Mutations in a minibinder against an SGNH/GDSL hydrolase family protein from Cytophagia

Target sequence: MRFLLLLLISSTAVAQSLTIEEKVKFLALGDSYTIGQSVPVAERWPMQFIDKLKKEKNFAADEPRIIATTGWRTDQLKAAIQNAAITTGTYNLVSLLIGVNNQYQGRSVDVYAQEFEELLQMAIDLAGSKERVFVLSIPDYGYTPFGKSNQTTISTQLDEFNRINKNITERKGVLYINITDISRLGLQDPELVAGDRLHPSGKMYKAWVERILSNDSIRYIKNIVTDVKKKKEEAMIQVYPNPLENILNVDGASSRELSFKLINMKGDVAFHERIRLPHICSTATLSAGLYQYVIQDNLGLVETGKLVKY

Starting binder sequence: SEEEDMARFYELSRELFKALDSGSSRASELVAALRAIFRRMSPEAREILRTAFHQFFAGRGDEYVEEIAE

In silico complex, binder last:
């Protein structure tokens, strides 16, 4: 009876984790803040994010897919995702950052709320779970040369849009990452704004990526099993017959060039060929006796064993 | 001041968007007002405004960008 109350407390703590699993297949959904208007491709935050995962965490990752265009509202992004006809399971990480153009164009906050929730559910479905989706808050262009003369209006309205998207995101159990505070440094550090005086620079995007990767709610899954499984498959090389007479078969799943050696009881290399599987060795000139075979590739020892020659 | 003109440009550009959405006859009046403000701007301010128009009017009114920035 009294222990049932403790179970209710634990259900409220579950709502905001993100899993990044190797091999990373990242889909970034948004607008100019995701396509990286006015910055080089390599400096766009999805590109910087994947680059840091590769270099700092030693993760294998595909290049990110970006579904984003300058000027898109929630409705345009939704249509673009639908038109892309993405098969579930293609991506294991999805981001969503959208709404600035809804704000600028004076679109209803009620319509934004409905369409943002639809988009978030689409992102969850595409990623396969809510733990593989994250949302970035809308940056504040009121802290740019373009927006500074209307900063109060812009910031107040974007705070409302961000209140809405944050509430929906957390209710759906998806990780919400605030980057709006970083964007509000754009007047005191002009290097955070691109040369167009409106969009984030590569430096700003770097700060967003650092904010994302410093989040304590991220779980990293390194795929060590794939490397072990690959070596295990290559170690299934068959060398036959044993005992052998004039021919020796070396067969297996490896596609790599291999070094095949037979070592006699004195430790001398009596036979050595570079081979690709399947291979037939001529052994007619080998003396009768016991041999050790050694198979290596450019990464080292693959397999060894013993043979008897008649 | 140029800061006051930037603030006014922002407000009028959003009104233009509403006028275009509703088919309002105010659109030509708003374009004329925006053009007058644009012509008073420094070269730097003009480039800022051109960028903002391409951002916010993308796929909607590239001809309005050209007309205002003329």
């Amino acid at each position: 009876m009294r222990f049932l109350l403790l179970l209710l407390i634990s259900s409220t703590a579950v709502a905001q984790s993100l899993t990044i699993e190797e091999k990373v297949k990242f889909l970034a959904l948004g607008d100019s803040y995701t396509i990286g208007q006015s910055v080089p491709v390599a400096e766009r935050w999805p590109m910087q994010f994947i680059d840091k995962l590769k270099k700092e965490k030693n993760f294998a990752a595909d290049e990110p897919r970006i579904i984003a265009t300058t000027g898109w509202r929630t409705d345009q992004l939704k249509a673009a995702i639908q038109n892309a006809a993405i098969t579930t399971g293609t991506y294991n990480l999805v981001s969503l950052l959208i709404g600035v153009n809804n704000q600028y164009q004076g679109r209803s906050v009620d319509v934004y709320a409905q369409e943002f929730e639809e988009l978030l559910q689409m992102a969850i479905d595409l990623a396969g779970s809510k733990e593989r989706v994250f949302v970035l808050s809308i940056p504040d262009y009121g802290y740019t040369p373009f927006g500074k003369s209307n900063q109060t209006t812009i910031s107040t309205q974007l705070d409302e849009f961000n209140r809405i998207n944050k509430n929906i995101t957390e209710r759906k159990g998806v990780l919400y990452i605030n980057i709006t505070d970083i964007s509000r440094l754009g007047l005191q550090d002009p290097e955070l704004v691109a040369g167009d005086r409106l969009h984030p620079s590569g430096k700003m995007y770097k700060a967003w990526v650092e904010r994302i990767l410093s989040n304590d709610s991220i779980r990293y899954i390194k795929n060590i099993v794939t490397d072990v499984k690959k070596k295990k498959e290559e170690a299934m090389i068959q060398v036959y017959p044993n005992p052998l007479e004039n021919i020796l078969n070396v067969d297996g799943a490896s596609s790599r060039e291999l070094s095949f050696k037979l070592i006699n009881m004195k430790g001398d290399v009596a036979f050595h060929e570079r081979i690709r599987l399947p291979h037939i060795c001529s052994t007619a000139t080998l003396s009768a006796g016991l041999y050790q075979y050694v198979i290596q590739d450019n990464l080292g020892l693959v397999e060894t064993g013993k043979l008897v020659k008649y | 001041s140029e800061e006051e003109d930037m603030a006014r440009f922002y407000e009028l550009s959003r009104e233009l968007f509403k006028a275009l959405d509703s088919g309002s006859s105010r659109a030509s009046e708003l374009v004329a007002a925006l053009r007058a403000i644009f012509r008073r701007m420094s070269p730097e301010a003009r480039e800022i405004l051109r960028t903002a128009f391409h951002q916010f009017f993308a796929g909607r009114g590239d001809e309005y960008v050209e007309e205002i920035a003329e």

Nothing was measured in the laboratory; all structures and effects on binding were computed.

1. The first mutant, S13→A, R14→Q and F56→H, was predicted to bind far more weakly than the starting design, which remained the current lead. In helix 1, A13 lacked serine's hydrogen bond to target Y104. Q14 kept a bond to the backbone of Y104 but lost arginine's bonds to target Q103 and Q157. In helix 3, H56 gained a bond to target N101 but lost contact with F146. Any of these losses could have contributed.

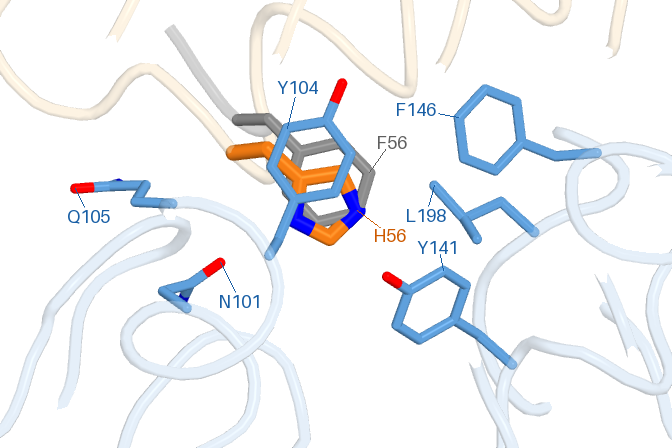
F56→H near target N101, Y104 and F146, with the old side chain gray, the new one orange and target residues blue. Here and below, any dashes link polar atoms that lie close in one sampled model; the text counts only contacts that most of the models share.

2. Between the current lead and the F17→W, F57→L mutant, neither was the better predicted binder, and the lead was kept. The larger ring at position 17 in helix 1 touched target Y104 as well as Q105, while L57 in helix 3 gave up a marginal contact with Y104. Binder Q55 also lost its bond to target H199. These changes may have been minor or offsetting.

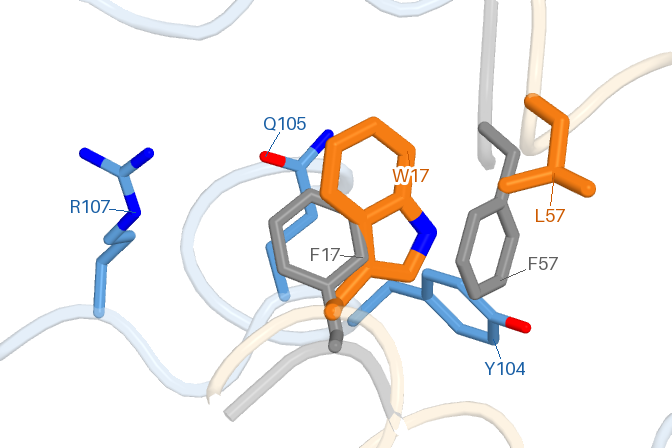
F17→W and F57→L beside target Y104, Q105 and R107.

3. Examined in silico, T51→N, Q55→S and F56→M, all in helix 3, looked like an upgrade, and this mutant became the current lead. N51 lay against target D196, as threonine had. M56 kept nonpolar contact with target Y104 and F146, exchanging Y141 for L198. The short S55 gave up glutamine's hydrogen bonds to target S32, N101 and H199. The contacts did not readily explain the gain, although partly burying a polar amide can cost more than its bonds repay.

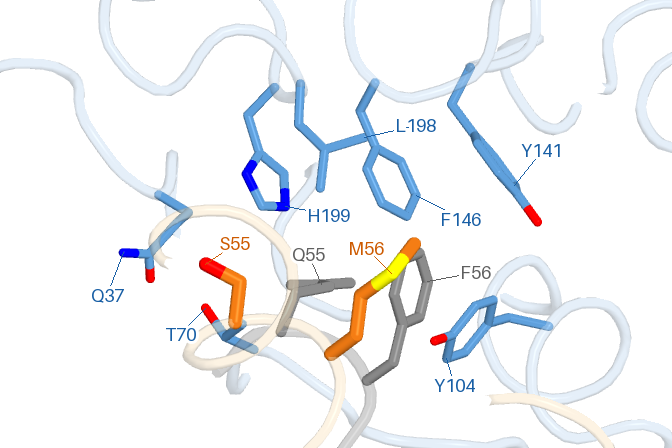
Q55→S and F56→M among target T70, Y104, F146, L198 and H199.

4. According to the predictions, A52→V with M56→Q severely compromised binding, and both were discarded. V52 still touched target F146, but Q56 retained only Y104, losing F146 and L198, and binder I48 lost target P145. A polar amide probably suited this hydrophobic patch poorly, and the branched valine may have crowded it.

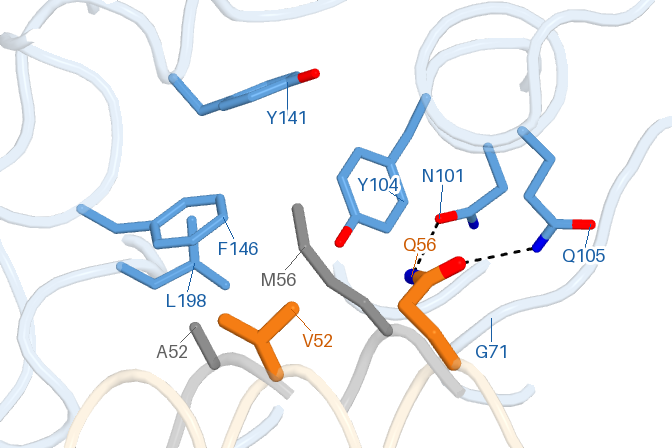
M56→Q and A52→V near target Y104, Y141, F146 and L198.

5. Prediction placed Y10→F, R14→Y and S55→Q far below the current lead. The mutant could not be positioned reliably on the target, so its contacts were unknown. In the lead, Y10 in helix 1 hydrogen-bonded to target Q103 and Y141 while nestling among Y104, Y141, F146, N150 and I154. Phenylalanine lacks the hydroxyl for such bonds, but the simultaneous loss of R14 prevented assigning the result to one position.

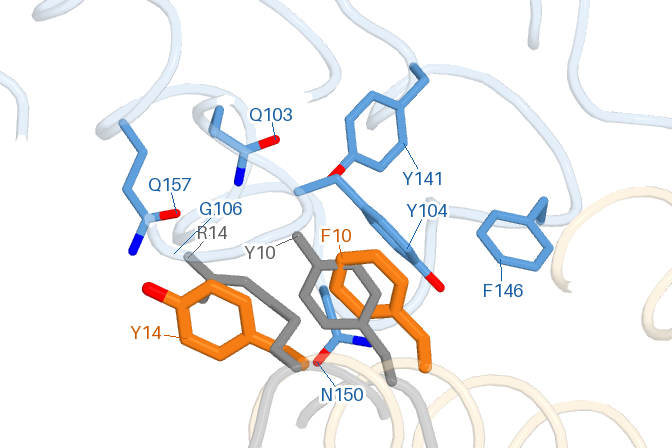
Y10→F and R14→Y with target Q103, Y104, Y141 and Q157.

6. The current lead and the E3→K, M6→Q mutant were expected to bind about equally, so the lead stood. Near the start of helix 1, K3 lost a faint contact with target S149, while Q6 hydrogen-bonded to it. Binder D21 and E47 gained salt bridges to target R73 and R197, respectively, but binder A7 lost target S149 and N150, and Y10 lost F146. Contacts seemed to have been redistributed without net benefit.

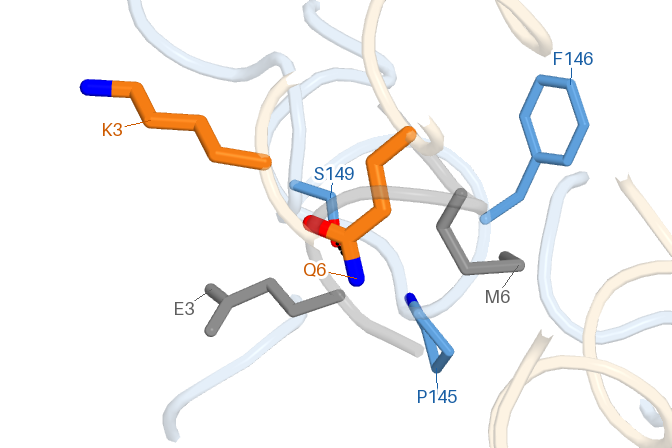
M6→Q and E3→K near target P145, F146 and S149.

7. In silico, E3→Q with Y10→H looked like a large downgrade and was not retained. Q3 rested against target S149. H10 hydrogen-bonded to target Y104 and the F146 backbone but lost Q103, Y141, N150 and I154, and binder S13 and R14 each lost an interaction with Y104. The smaller ring probably could not span the site that tyrosine had filled.

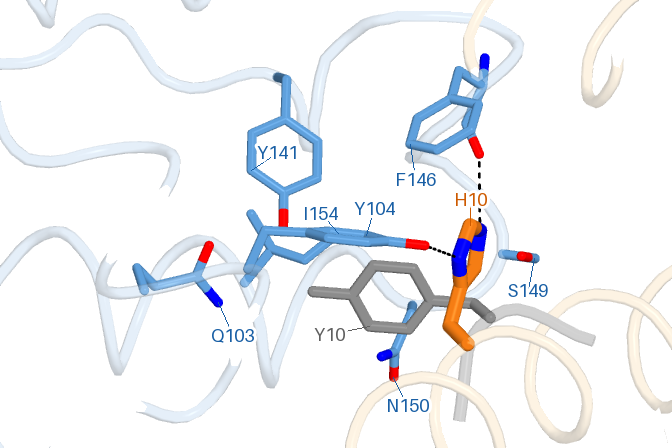
Y10→H among target Q103, Y104, Y141, F146 and I154.

8. The calculations indicated that R14→Y, L49→F and S55→N greatly weakened binding, leaving the current lead in place. Y14 touched only target G106, abandoning the bonds to Q157 and the backbone of Q103 and Y104. A rigid phenol presumably could not replace arginine's long chain and multiple hydrogen-bond donors. In helix 3, F49 preserved leucine's contact with target F146 and N55 met T70, while binder I48 lost target P145.

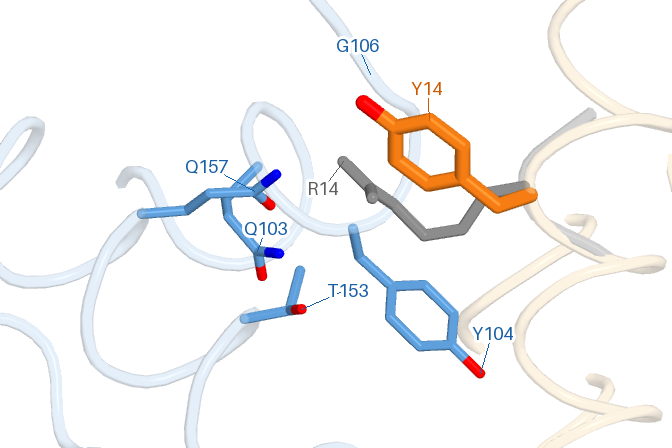
R14→Y beside target Q103, Y104, G106 and Q157.

9. Modelling ranked R35→K with M56→F above the current lead, which this mutant replaced. Position 35 in helix 2 made no lasting target contact with either side chain. The restored F56 added target Y141 to Y104, F146 and L198, and binder F57 settled against Y104. Fuller aromatic packing was the likeliest explanation, suggesting that methionine had been tolerated in mutant 3 without driving its gain.

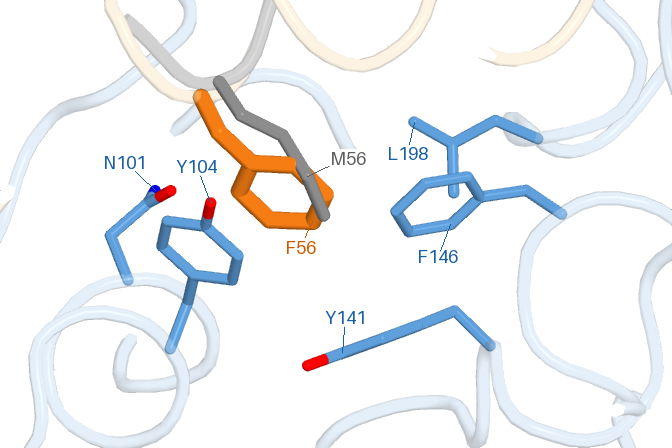
M56→F among target Y104, Y141, F146 and L198.

10. Of the current lead and the S55→N, F57→V mutant, the lead was the better predicted binder and was kept. Where serine had only brushed the target, N55 hydrogen-bonded to Q37 and D196, but V57 largely lost phenylalanine's packing on target Y104. The new bonds may not have repaid the cost of shedding water from the amide, or the loss of the ring.

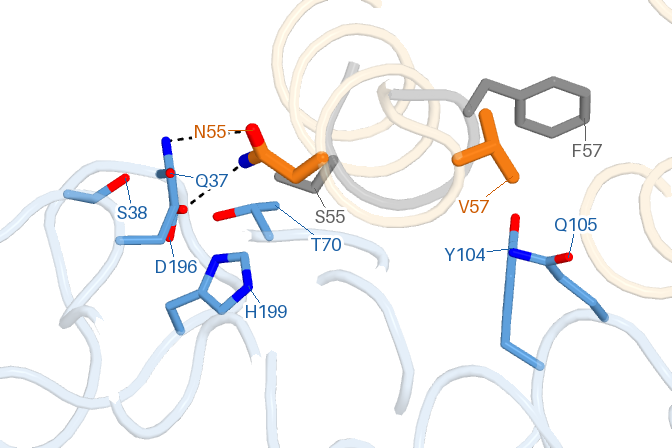
S55→N and F57→V near target Q37, T70, Y104 and D196.

11. Tested computationally, R14→N, E44→Q and S55→N appeared much weaker than the current lead, which stood. The short N14 held only the backbone of target Y104. Removing the charge at position 44 in helix 3 abolished the salt bridge to target R197, and binder F57 also lost target Y104. A bond from N55 to target H199 apparently did not compensate.

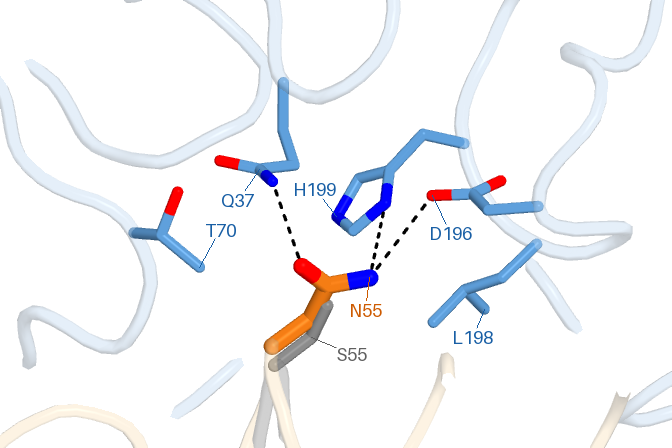
S55→N among target Q37, T70, D196, L198 and H199.

12. By prediction, R14→N, D21→Q and A52→S sharply impaired binding, and none was adopted. No dependable binding arrangement emerged. The mutations removed R14, took away the helix 1 charge that had paired with target R107, and put a hydroxyl where alanine had met target F146. Each was a plausible liability, but they could not be separated.

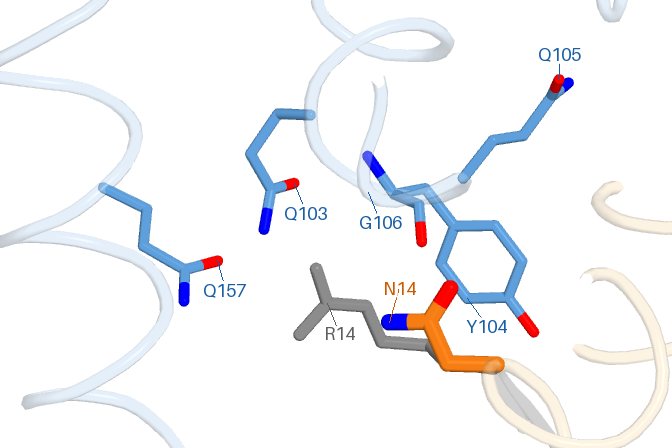
R14→N laid onto the earlier design's pose, near target Q103, Y104 and Q157.

13. The computed ranking put A7→T, E11→Q and F17→I, all in helix 1, level with the current lead, which was retained. T7 bonded to the backbone of target S149, replacing alanine's contacts with S149 and N150, while binder E3 lost its bond to S149. Position 11 still only grazed target N150, and I17 touched target Y104 and Q105. As in mutant 2, position 17 seemed to accept another hydrophobic shape.

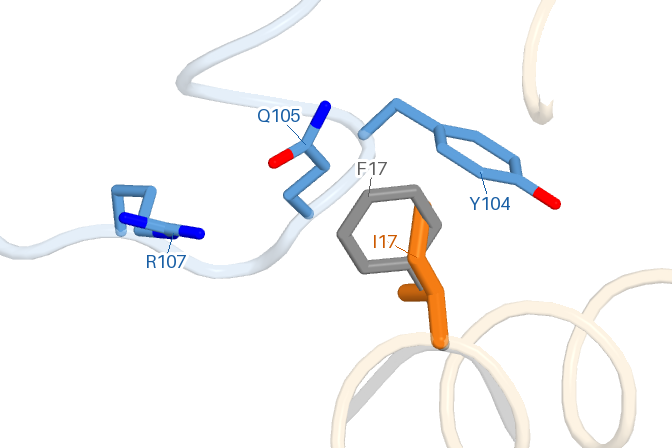
F17→I beside target Y104, Q105 and R107.

14. Of the current lead and the A52→G, Y64→E mutant, the mutant was expected to bind better and became the new lead. Without its methyl group, position 52 only skimmed target F146 and L198. Position 64 in helix 4 had no persistent target contact before or after. The contacts offered no clear explanation; glycine may have eased the approach of helix 3, but an indirect effect of E64 was also possible.

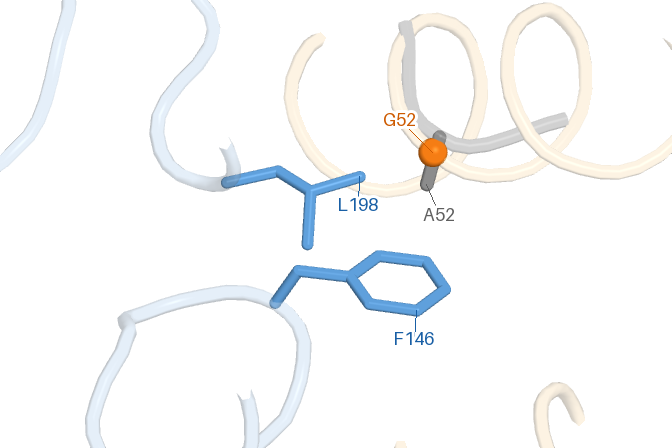
A52→G beside target F146 and L198.

15. In the computation, Y10→K, N51→L and F56→K looked like a severe downgrade, and the current lead was unchanged. The mutant had no reliable placement on the target. Lysines replaced two rings that had packed against target Y104, Y141 and F146, where burying a charge would probably be costly. L51 also put a nonpolar group at the position facing target D196.

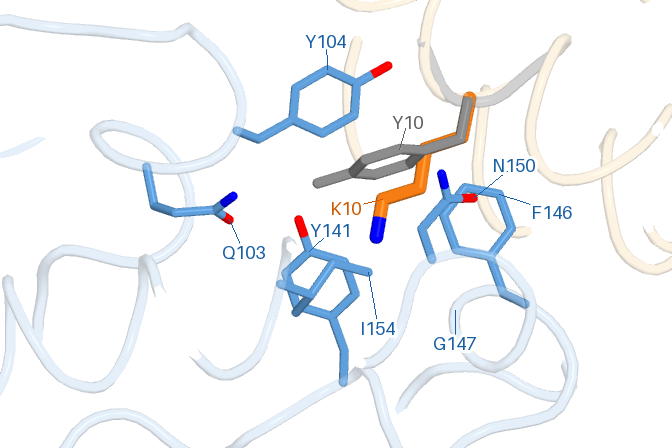
Y10→K laid onto the earlier design's pose, among target Y104, Y141, F146 and I154.

Mutant 14 was the best design overall, carrying R35→K, T51→N, Q55→S, A52→G and Y64→E, with phenylalanine restored at position 56. It was predicted to bind far better than the starting design, through a confidently modelled interface.

Final binder sequence: SEEEDMARFYELSRELFKALDSGSSRASELVAALKAIFRRMSPEAREILRNGFHSFFAGRGDEEVEEIAE

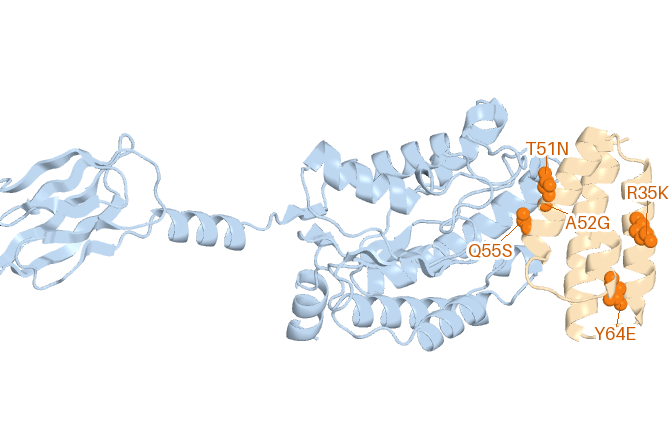
The final complex, with the target pale blue, the binder pale orange and side chains that differ from the start as orange spheres.

The predictions favored a binder that engaged the aromatic patch of target Y104, Y141 and F146 from helices 1 and 3. Helix 1 supplied Y10, combining ring packing with hydrogen bonds, and R14, reaching target Q157 and the backbone of Q103 and Y104. Every mutant that replaced either fared far worse, though always with accompanying mutations. Helix 3 supplied a nonpolar residue at position 56, preferably phenylalanine, supported by I48, L49 and F57.

Small residues were favored at binder positions 52 and 55, and acidic D21 and E44 complemented target R107 and R197, although none of these was tested alone. Binder positions 6, 7, 11 and 17 appeared more tolerant. The predictions argued against replacing Y10 or R14, placing polar or charged side chains at position 56, and enlarging position 52 or 55, even when doing so added hydrogen bonds.